Editing an antibody against a DUF3343 protein

The target is a DUF3343 domain-containing protein from Actinomycetota, possibly just one domain of it. The binder is an antibody Fv with chains VH and VL.

Target sequence: MNESNCYVILFDSTHQALSGEKALKEGGIKHAVINTPREFSVDCGISLRVEPHLKDDAVSALDAGGVMHAGVEPYRSRWK

Starting design: VH: QVQLQESGPGLVKPSQTLSLTCTVSAYSITSRDLWNWIRQHPGKGLEWIGYINDKGKTYYNPSLKSRVTISRDTSKNQFSLKLSSVTAADTAVYYCARMSFIGEDASWGQGTTLTVSS VL: DIQMTQSPSSLSASVGDRVTITCRASQNIYFLLAWYQQKPGKVPKPLIYSASSLQSGVPSRFSGSGSGTDFTLTISSLQPEDVATYFCHQLLMDPFTFGAGTKLELK

Predicted starting complex, target first:
């Protein structure tokens, strides 16, 4: 039972993460670059956070840009 | 508190291979984080050499990649640096360091001086 | 490679002064910047990570700010023990480059 309030898009490399950020920016998808939460085991220190209602649009933008990612995980952000 | 201790020779001759070992205590090198080698040339700044991650994958500074190997011995909780074909330009203080990708909880060894001299 | 440019290269200040040291990255590194303090003959000591987060045990007079390409380390009231060289370090992508350092001395 989780009380997630966002999604985190994870990447296996900095190159993938930067390509993902560019794809979301070019697609007009509101997002934030965050430190990868410590609970996720990936080889990249940055991840992308999106609001829940934007998750599908974000994944579509990544797919359209050919950007590989390591997963899209529900997450509870403590940011206001 | 995690502690890191470098060990190795203080002096090597040109063309030899430098071999350094970092012994880690109070934290497993397989748990998480990046296990780095960094050096500082006399009177100069810091240069990142490379790291081995918690899964054993290595990443190297392109400027050194042809001469560097980083490895680990998980049973001894140690990771090591080999730098081949050394010259006087490799004279430096060598540090091992634990870091996350964001730098949180960074920990450095005290450093070990390597001099390359005939 | 991402170039890290620190300024000034050196400065002198009096005890109690507010000291500001800057670091500029050649491209957007978001917040993936660390600050280190190195006293003569000593190992670099971590001060700040993620641009503004204080490492454990670091006095509260140290603070970091900035994001993107422009970053600042501030010492709110300089103490004699703060005489050191300060380095910035980017952690976005390899090679994880360092700034050339800023040498801080007392007047």
């Amino acid at each position: 039972m989780n009380e997630s309030n966002c999604y985190v898009i994870l990447f296996d490399s900095t190159h993938q993460a930067l390509s993902g950020e560019k794809a979301l920016k070019e697609g007009g998808i509101k997002h934030a670059v965050i430190n990868t939460p410590r609970e996720f085991s990936v080889d990249c220190g940055i991840s992308l956070r999106v609001e829940p209602h934007l998750k599908d649009d974000a994944v579509s933008a990544l797919d359209a840009g050919g950007v590989m990612h390591a997963g899209v995980e529900p997450y509870r952000s403590r940011w206001k | 508190q995690v502690q890191l201790q470098e060990s190795g020779p203080g002096l090597v001759k040109p063309s030899q291979t430098l071999s350094l070992t970092c012994t880690v205590s109070a934290y497993s090198i397989t748990s998480r984080d990046l296990w780095n080698w960094i050096r500082q040339h006399p009177g100069k700044g810091l240069e990142w050499i490379g790291y081995i991650n918690d899964k054993g994958k290595t990443y190297y500074n392109p400027s050194l990649k042809s001469r560097v190997t980083i490895s680990r011995d998980t049973s001894k909780n140690q990771f090591s640096l080999k730098l081949s074909s050394v010259t006087a330009a490799d004279t430096a203080v060598y540090y091992c360091a634990r870091m996350s990708f964001i730098g949180e909880d960074a920990s450095w060894g005290q450093g070990t001086t390597l001099t390359v001299s005939s | 490679d991402i170039q890290m440019t620190q300024s000034p290269s050196s400065l002198s200040a009096s005890v109690g002064d507010r000291v500001t040291i800057t670091c500029r990255a050649s491209q957007n590194i978001y917040f993936l910047l660390a600050w280190y303090q190195q006293k003569p003959g000593k190992v670099p000591k971590p001060l700040i990570y993620s641009a503004s987060s204080l490492q454990s045990g670091v006095p509260s007079r140290f603070s970091g700010s900035g994001s993107g390409t422009d970053f600042t380390l501030t010492i709110s009231s300089l103490q004699p023990e703060d005489v050191a060289t300060y380095f910035c370090h980017q952690l976005l992508m390899d090679p994880f480059t360092f700034g050339a350092g800023t040498k801080l001395e007392l007047k």

The site spans helical Thr14, Leu18 and Glu21, strand residues Val33 to Asn35 and Ile46, and a loop containing Arg38 and Ser41 to Gly45. Numbering is sequential along each chain, not by an antibody scheme. Binder residues are marked VH or VL; unmarked residues are the target's.

All structures and binding outcomes here are computed, not measured. Each mutant is built from and compared with the template, the best design so far.

1. Q: VH Asn53 (CDR-H2) hydrogen-bonds to Asp43, and VH Asp105 (CDR-H3) forms a salt bridge with Arg38. What does VH N53D + D105R do? A: It is predicted to weaken binding, so the starting design remains the template. No reliable pose emerges, but both edits put like charges together, and repulsion is plausible.

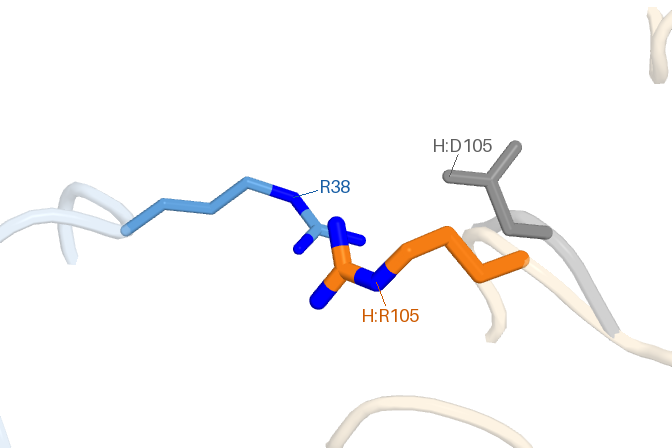
VH D105R near Arg38, overlaid on the template's pose, with the old side chain gray, the new one orange and the target blue. The close-ups each come from a single predicted structure, whose polar contacts are dashed; some don't hold up in repeat predictions, and the text doesn't count them.

2. Q: VH Glu104 (CDR-H3) pairs with Arg38, while VL Tyr30 (CDR-L1) rests on Leu18 and Val33 and hydrogen-bonds to Glu21. How does VH E104I + VL Y30E fare? A: Predicted binding weakens, and the template stays. The pose is uncertain. Isoleucine cannot form a salt bridge, and glutamate replaces a ring with an acid near Glu21; either could hurt.

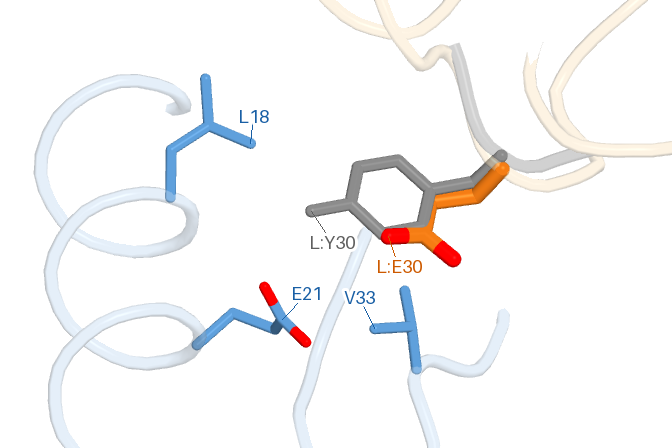
VL Y30E near Leu18, Glu21 and Val33, overlaid on the template's pose.

3. Q: VH Lys57 and VH Tyr59 (CDR-H2) graze Asp43, and VH Phe101 (CDR-H3) covers Asp43 to Gly45. VL Leu92 (CDR-L3) meets Thr14 through packing and a backbone hydrogen bond. What follows from VH K57E + Y59F + F101Y + VL L92Y? A: The mutant is predicted to weaken binding and is dropped. It has no dependable pose. A new acid near Asp43 is one suspect, but no edit is isolated.

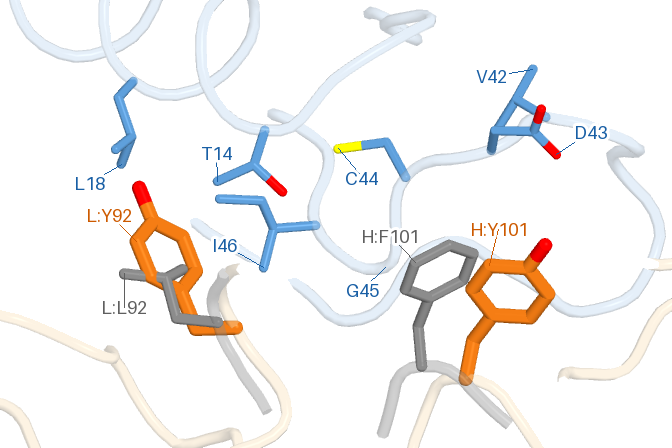
VH F101Y + VL L92Y overlaid on the template's pose, with Thr14, Leu18 and Val42 to Ile46.

4. Q: VH Asn53 and VH Lys55 (CDR-H2) hydrogen-bond to Asp43 and Ser41 respectively, VH Ile102 (CDR-H3) lies against Asn35, and VL Leu92 meets Thr14. What about VH N53D + K55D + I102M + VL L92Y? A: Weaker binding is predicted, leaving the template unchanged. The binder cannot be placed with confidence, though the added acids may repel Asp43.

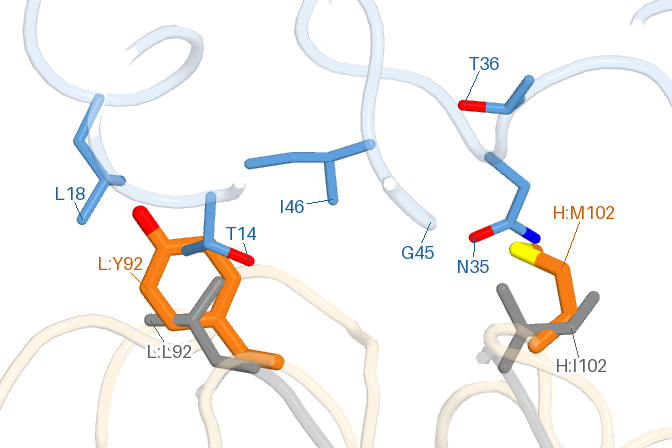
VL L92Y + VH I102M overlaid on the template's pose, with Thr14, Leu18, Asn35 and Ile46.

5. Q: VH Phe101 covers Asp43 to Gly45, and VL Tyr30 touches Leu18, Glu21 and Val33. What does VH F101Y + VL Y30K do? A: This pair is predicted to weaken binding and is set aside. No trustworthy pose results. Lysine might pair with Glu21 yet lose the ring's packing, although the VH edit could also contribute.

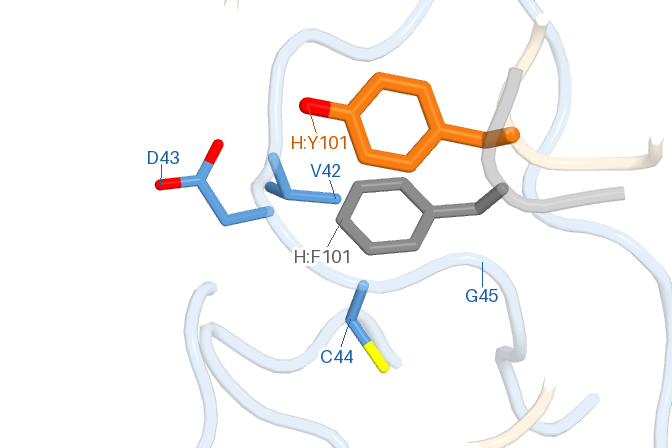
VH F101Y near Val42 to Gly45, overlaid on the template's pose.

6. Q: VH Arg32 (CDR-H1) lies against Arg38, despite their like charges, and hydrogen-bonds to its backbone. VH Lys55 bonds to Ser41, VL Leu32 (CDR-L1) touches Ile46, and VL Leu92 meets Thr14. How does VH R32S + K55L + VL L32V + L92P fare? A: Binding is predicted to weaken, so the template holds. The pose is unresolved. Shorter side chains may lose reach, and proline may distort CDR-L3.

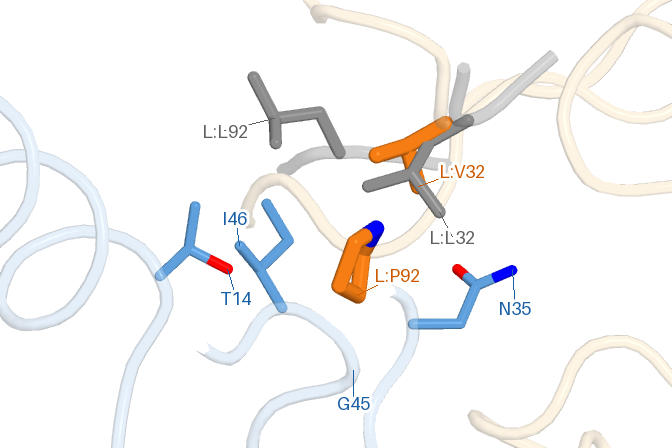
VL L92P + L32V with Thr14, Asn35, Gly45 and Ile46.

7. Q: VH Glu104 pairs with Arg38, and VL Leu92 meets Thr14. What comes of VH E104H + VL L92Y? A: The prediction is weaker binding, and neither edit is kept. With no firm pose, a lost salt bridge and crowding near Thr14 are both possible. Every mutant carrying VL L92Y fares worse, but none tests it alone.

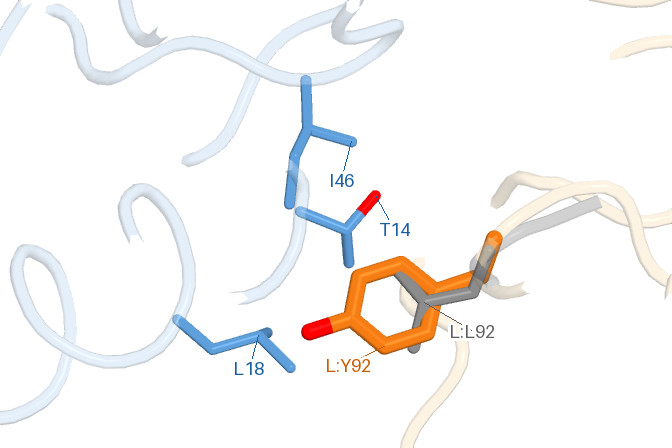
VL L92Y near Thr14, Leu18 and Ile46, overlaid on the template's pose.

8. Q: VH Phe101 covers Asp43, Cys44 and Gly45. What does VH F101E do? A: This edit alone is predicted to weaken binding and is discarded. No convincing pose is found. A carboxylate probably suits this spot poorly, since it replaces a nonpolar surface and sits beside Asp43.

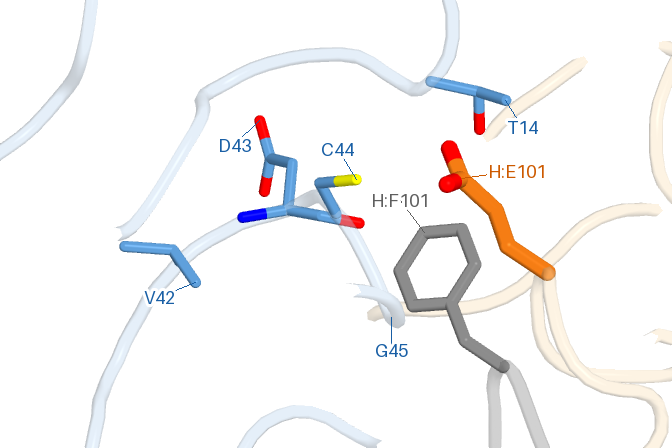
VH F101E with Thr14 and Val42 to Gly45.

9. Q: VH Phe101 covers Asp43 to Gly45, and VH Ile102 lies against Asn35. What about VH F101L + I102S? A: The pair is predicted to strengthen binding and becomes the template. VH Leu101 packs only on Gly45, and VH Ser102 still touches Asn35. A small polar residue may suit that asparagine, but the contacts do not explain the gain, and neither edit is isolated.

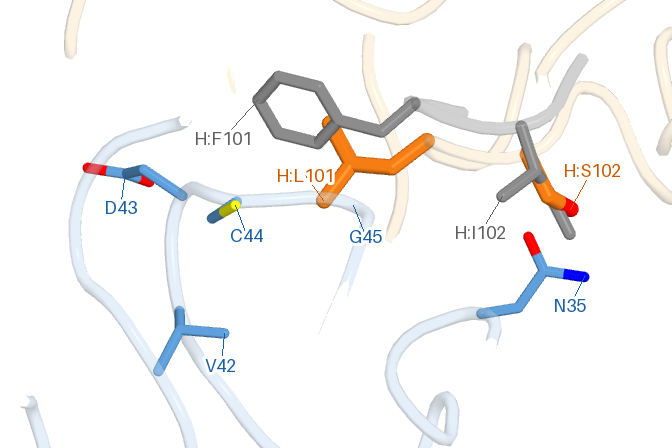
VH F101L + I102S with Asn35 and Val42 to Gly45.

10. Q: In CDR-H1, VH Arg32 hydrogen-bonds to the Arg38 backbone, and VH Asp33 forms a salt bridge with Arg38. How does VH R32I + D33Q fare? A: Predicted binding is about the same, and the template stays. VH Ile32 lies along Glu39 to Ser41, while VH Gln33 only brushes Arg38. VH Glu104 picks up a salt bridge to Arg38, VH Asp54 replaces VH Lys55 at Ser41, and VH Tyr59 settles against Asp43. These gains may offset the losses.

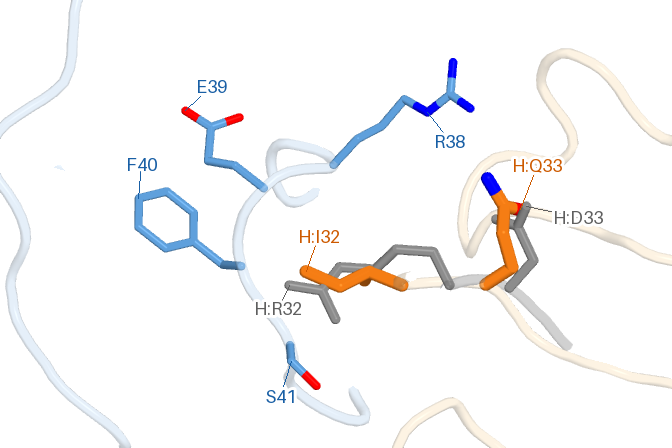
VH R32I + D33Q with Arg38 to Ser41.

11. Q: VH Ser100 (CDR-H3) makes only light contact with Arg38. What does VH S100H do? A: It leaves predicted binding essentially unchanged and is not kept. The histidine packs against and hydrogen-bonds to Arg38, and VL Tyr30 gains packing on Glu21. VH Lys55 loses its bond to Ser41, perhaps cancelling the benefit.

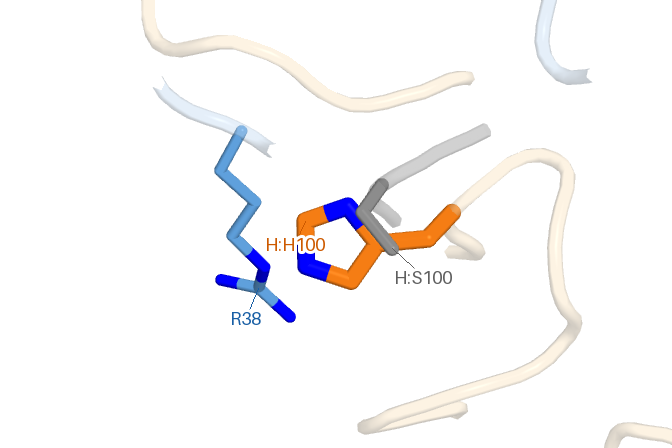
VH S100H with Arg38.

12. Q: VH Arg32 hydrogen-bonds to the Arg38 backbone. What follows from VH R32N? A: Little change in binding is predicted, so the template stands. The asparagine bonds to the backbone of Arg38 and Phe40, and VL Tyr30 adds packing on Glu21. A neutral amide apparently serves here as well as arginine.

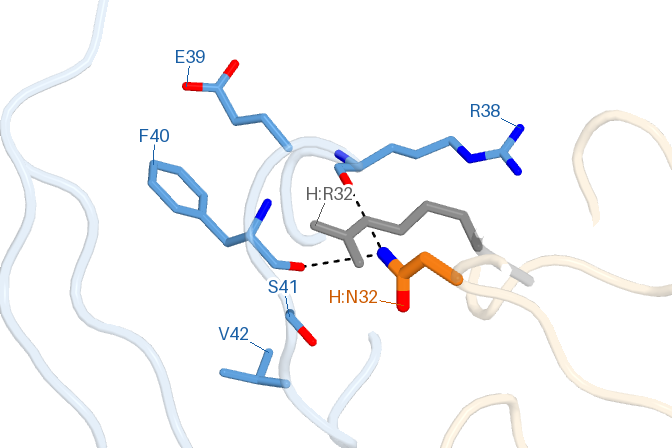
VH R32N with Arg38 to Val42.

13. Q: VH Arg32 bonds to the Arg38 backbone, VH Leu101 touches Gly45, and VH Asp105 pairs with Arg38. VL Asp94 (CDR-L3) has no lasting target contact. What about VH R32N + L101Y + D105G + VL D94K? A: This mutant is predicted to strengthen binding and becomes the template. VH Tyr101 hydrogen-bonds to Asp43 and covers Cys44 and Gly45. VH Asn32 rests on Arg38, VL Tyr30 gains packing on Glu21, and neither VH Gly105 nor VL Lys94 engages the target. The tyrosine may help by combining a ring with a hydrogen-bond donor, but it is not isolated, and it also appears in the unsuccessful mutants 3 and 5.

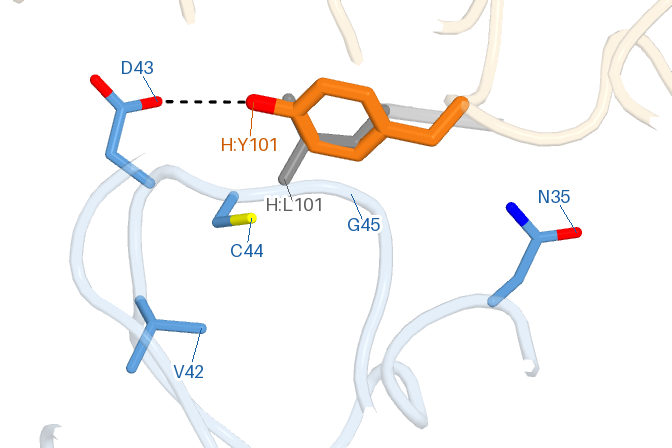
VH L101Y with Asn35 and Val42 to Gly45.

14. Q: VH Tyr59 and VH Tyr101 hydrogen-bond to Asp43, the former also packing on it and the latter on Cys44 and Gly45. VH Ser102 touches Asn35, and VL Phe31 (CDR-L1) lies along Val33 to Asn35. How does VH Y59K + Y101W + S102Y + VL F31L fare? A: It is predicted to weaken binding greatly, and the template stays. VH Lys59 forms a salt bridge with Asp43, and VH Tyr51 gains a hydrogen bond to it. VH Trp101 covers Asp43 to Gly45 and bonds to the Val42 backbone, while VH Tyr102 touches Asn35. VL Leu31, however, loses steady contact with the strand. That loss is a likely cause, though the bulkier CDR-H3 may share the blame.

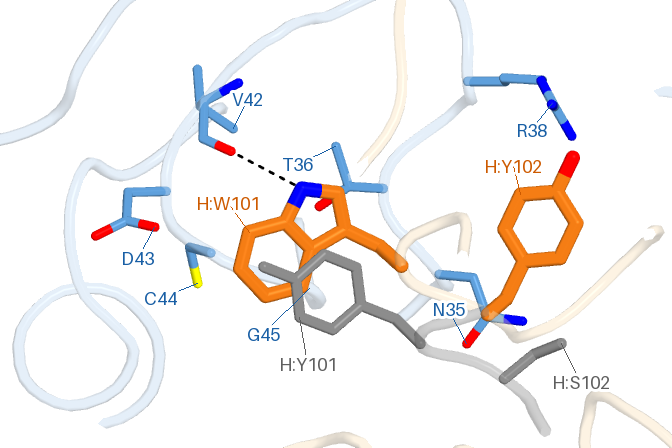
VH Y101W + S102Y with Asn35, Arg38 and Val42 to Gly45.

15. Q: VL Leu32 packs against Ile46. What does VL L32K do? A: The edit is predicted to strengthen binding and is carried forward. Lysine keeps the Ile46 contact and adds a hydrogen bond to Asn35, while VH Lys57 gains packing on Asp43. Its hydrocarbon stem probably stands in for leucine as its amine reaches a polar partner.

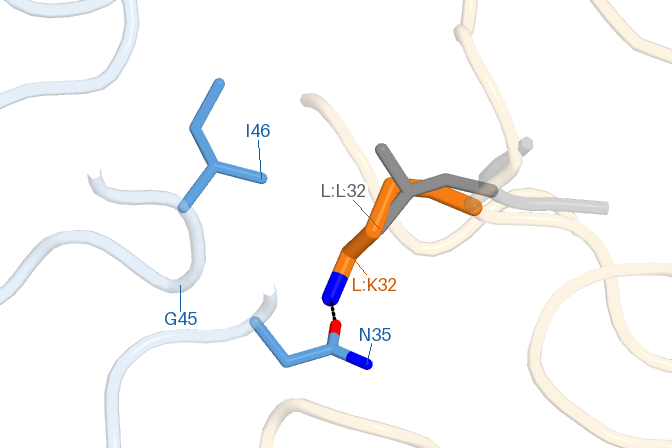
VL L32K with Asn35, Gly45 and Ile46.

Mutant 15 is the best design overall, carrying VH R32N + F101Y + I102S + D105G + VL L32K + D94K relative to the start. Its predicted binding is far stronger than the starting design's, though the modelled interface is only moderately certain.

Final design: VH: QVQLQESGPGLVKPSQTLSLTCTVSAYSITSNDLWNWIRQHPGKGLEWIGYINDKGKTYYNPSLKSRVTISRDTSKNQFSLKLSSVTAADTAVYYCARMSYSGEGASWGQGTTLTVSS VL: DIQMTQSPSSLSASVGDRVTITCRASQNIYFKLAWYQQKPGKVPKPLIYSASSLQSGVPSRFSGSGSGTDFTLTISSLQPEDVATYFCHQLLMKPFTFGAGTKLELK

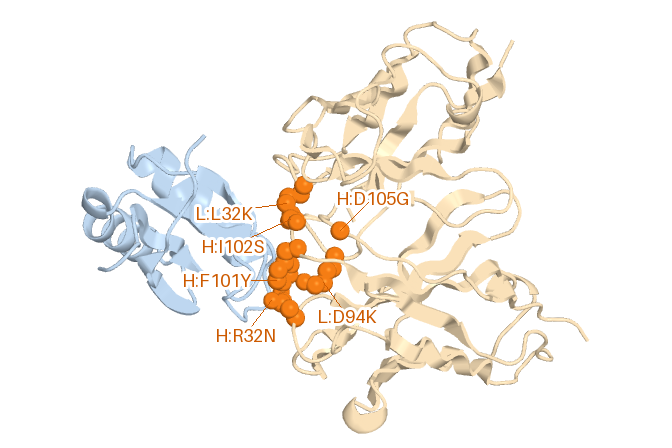
The final complex, with the target pale blue, the binder pale orange and side chains that differ from the start as orange spheres.

What does this target want? Along the helix and strands, the predictions favor aromatic rings at VL 30 and VL 31, and nonpolar VL Leu92 and VL Met93 against Thr14, though none is tested alone. The clearest single gain is VL Lys32, which packs on Ile46 and donates a hydrogen bond to Asn35, a residue also met by VL Ser50 and the small VH Ser102.

On the loop, they favor an uncharged packing residue at VH 101, tyrosine in the best design, where it covers Cys44 and Gly45 and bonds to the Val42 backbone. Asp43 is met by donors and positive charge from VH Asn53, VH Lys57 and VH Tyr59. Arg38 is held by acidic VH Asp33, with hydrogen bonds from VH Tyr27 and the tolerant position VH 32.

The predictions disfavor acids near Asp43, most clearly at VH 101. More tentatively, they argue against charges at VL 30, loss of the VL 31 ring, and tyrosine or proline at VL 92.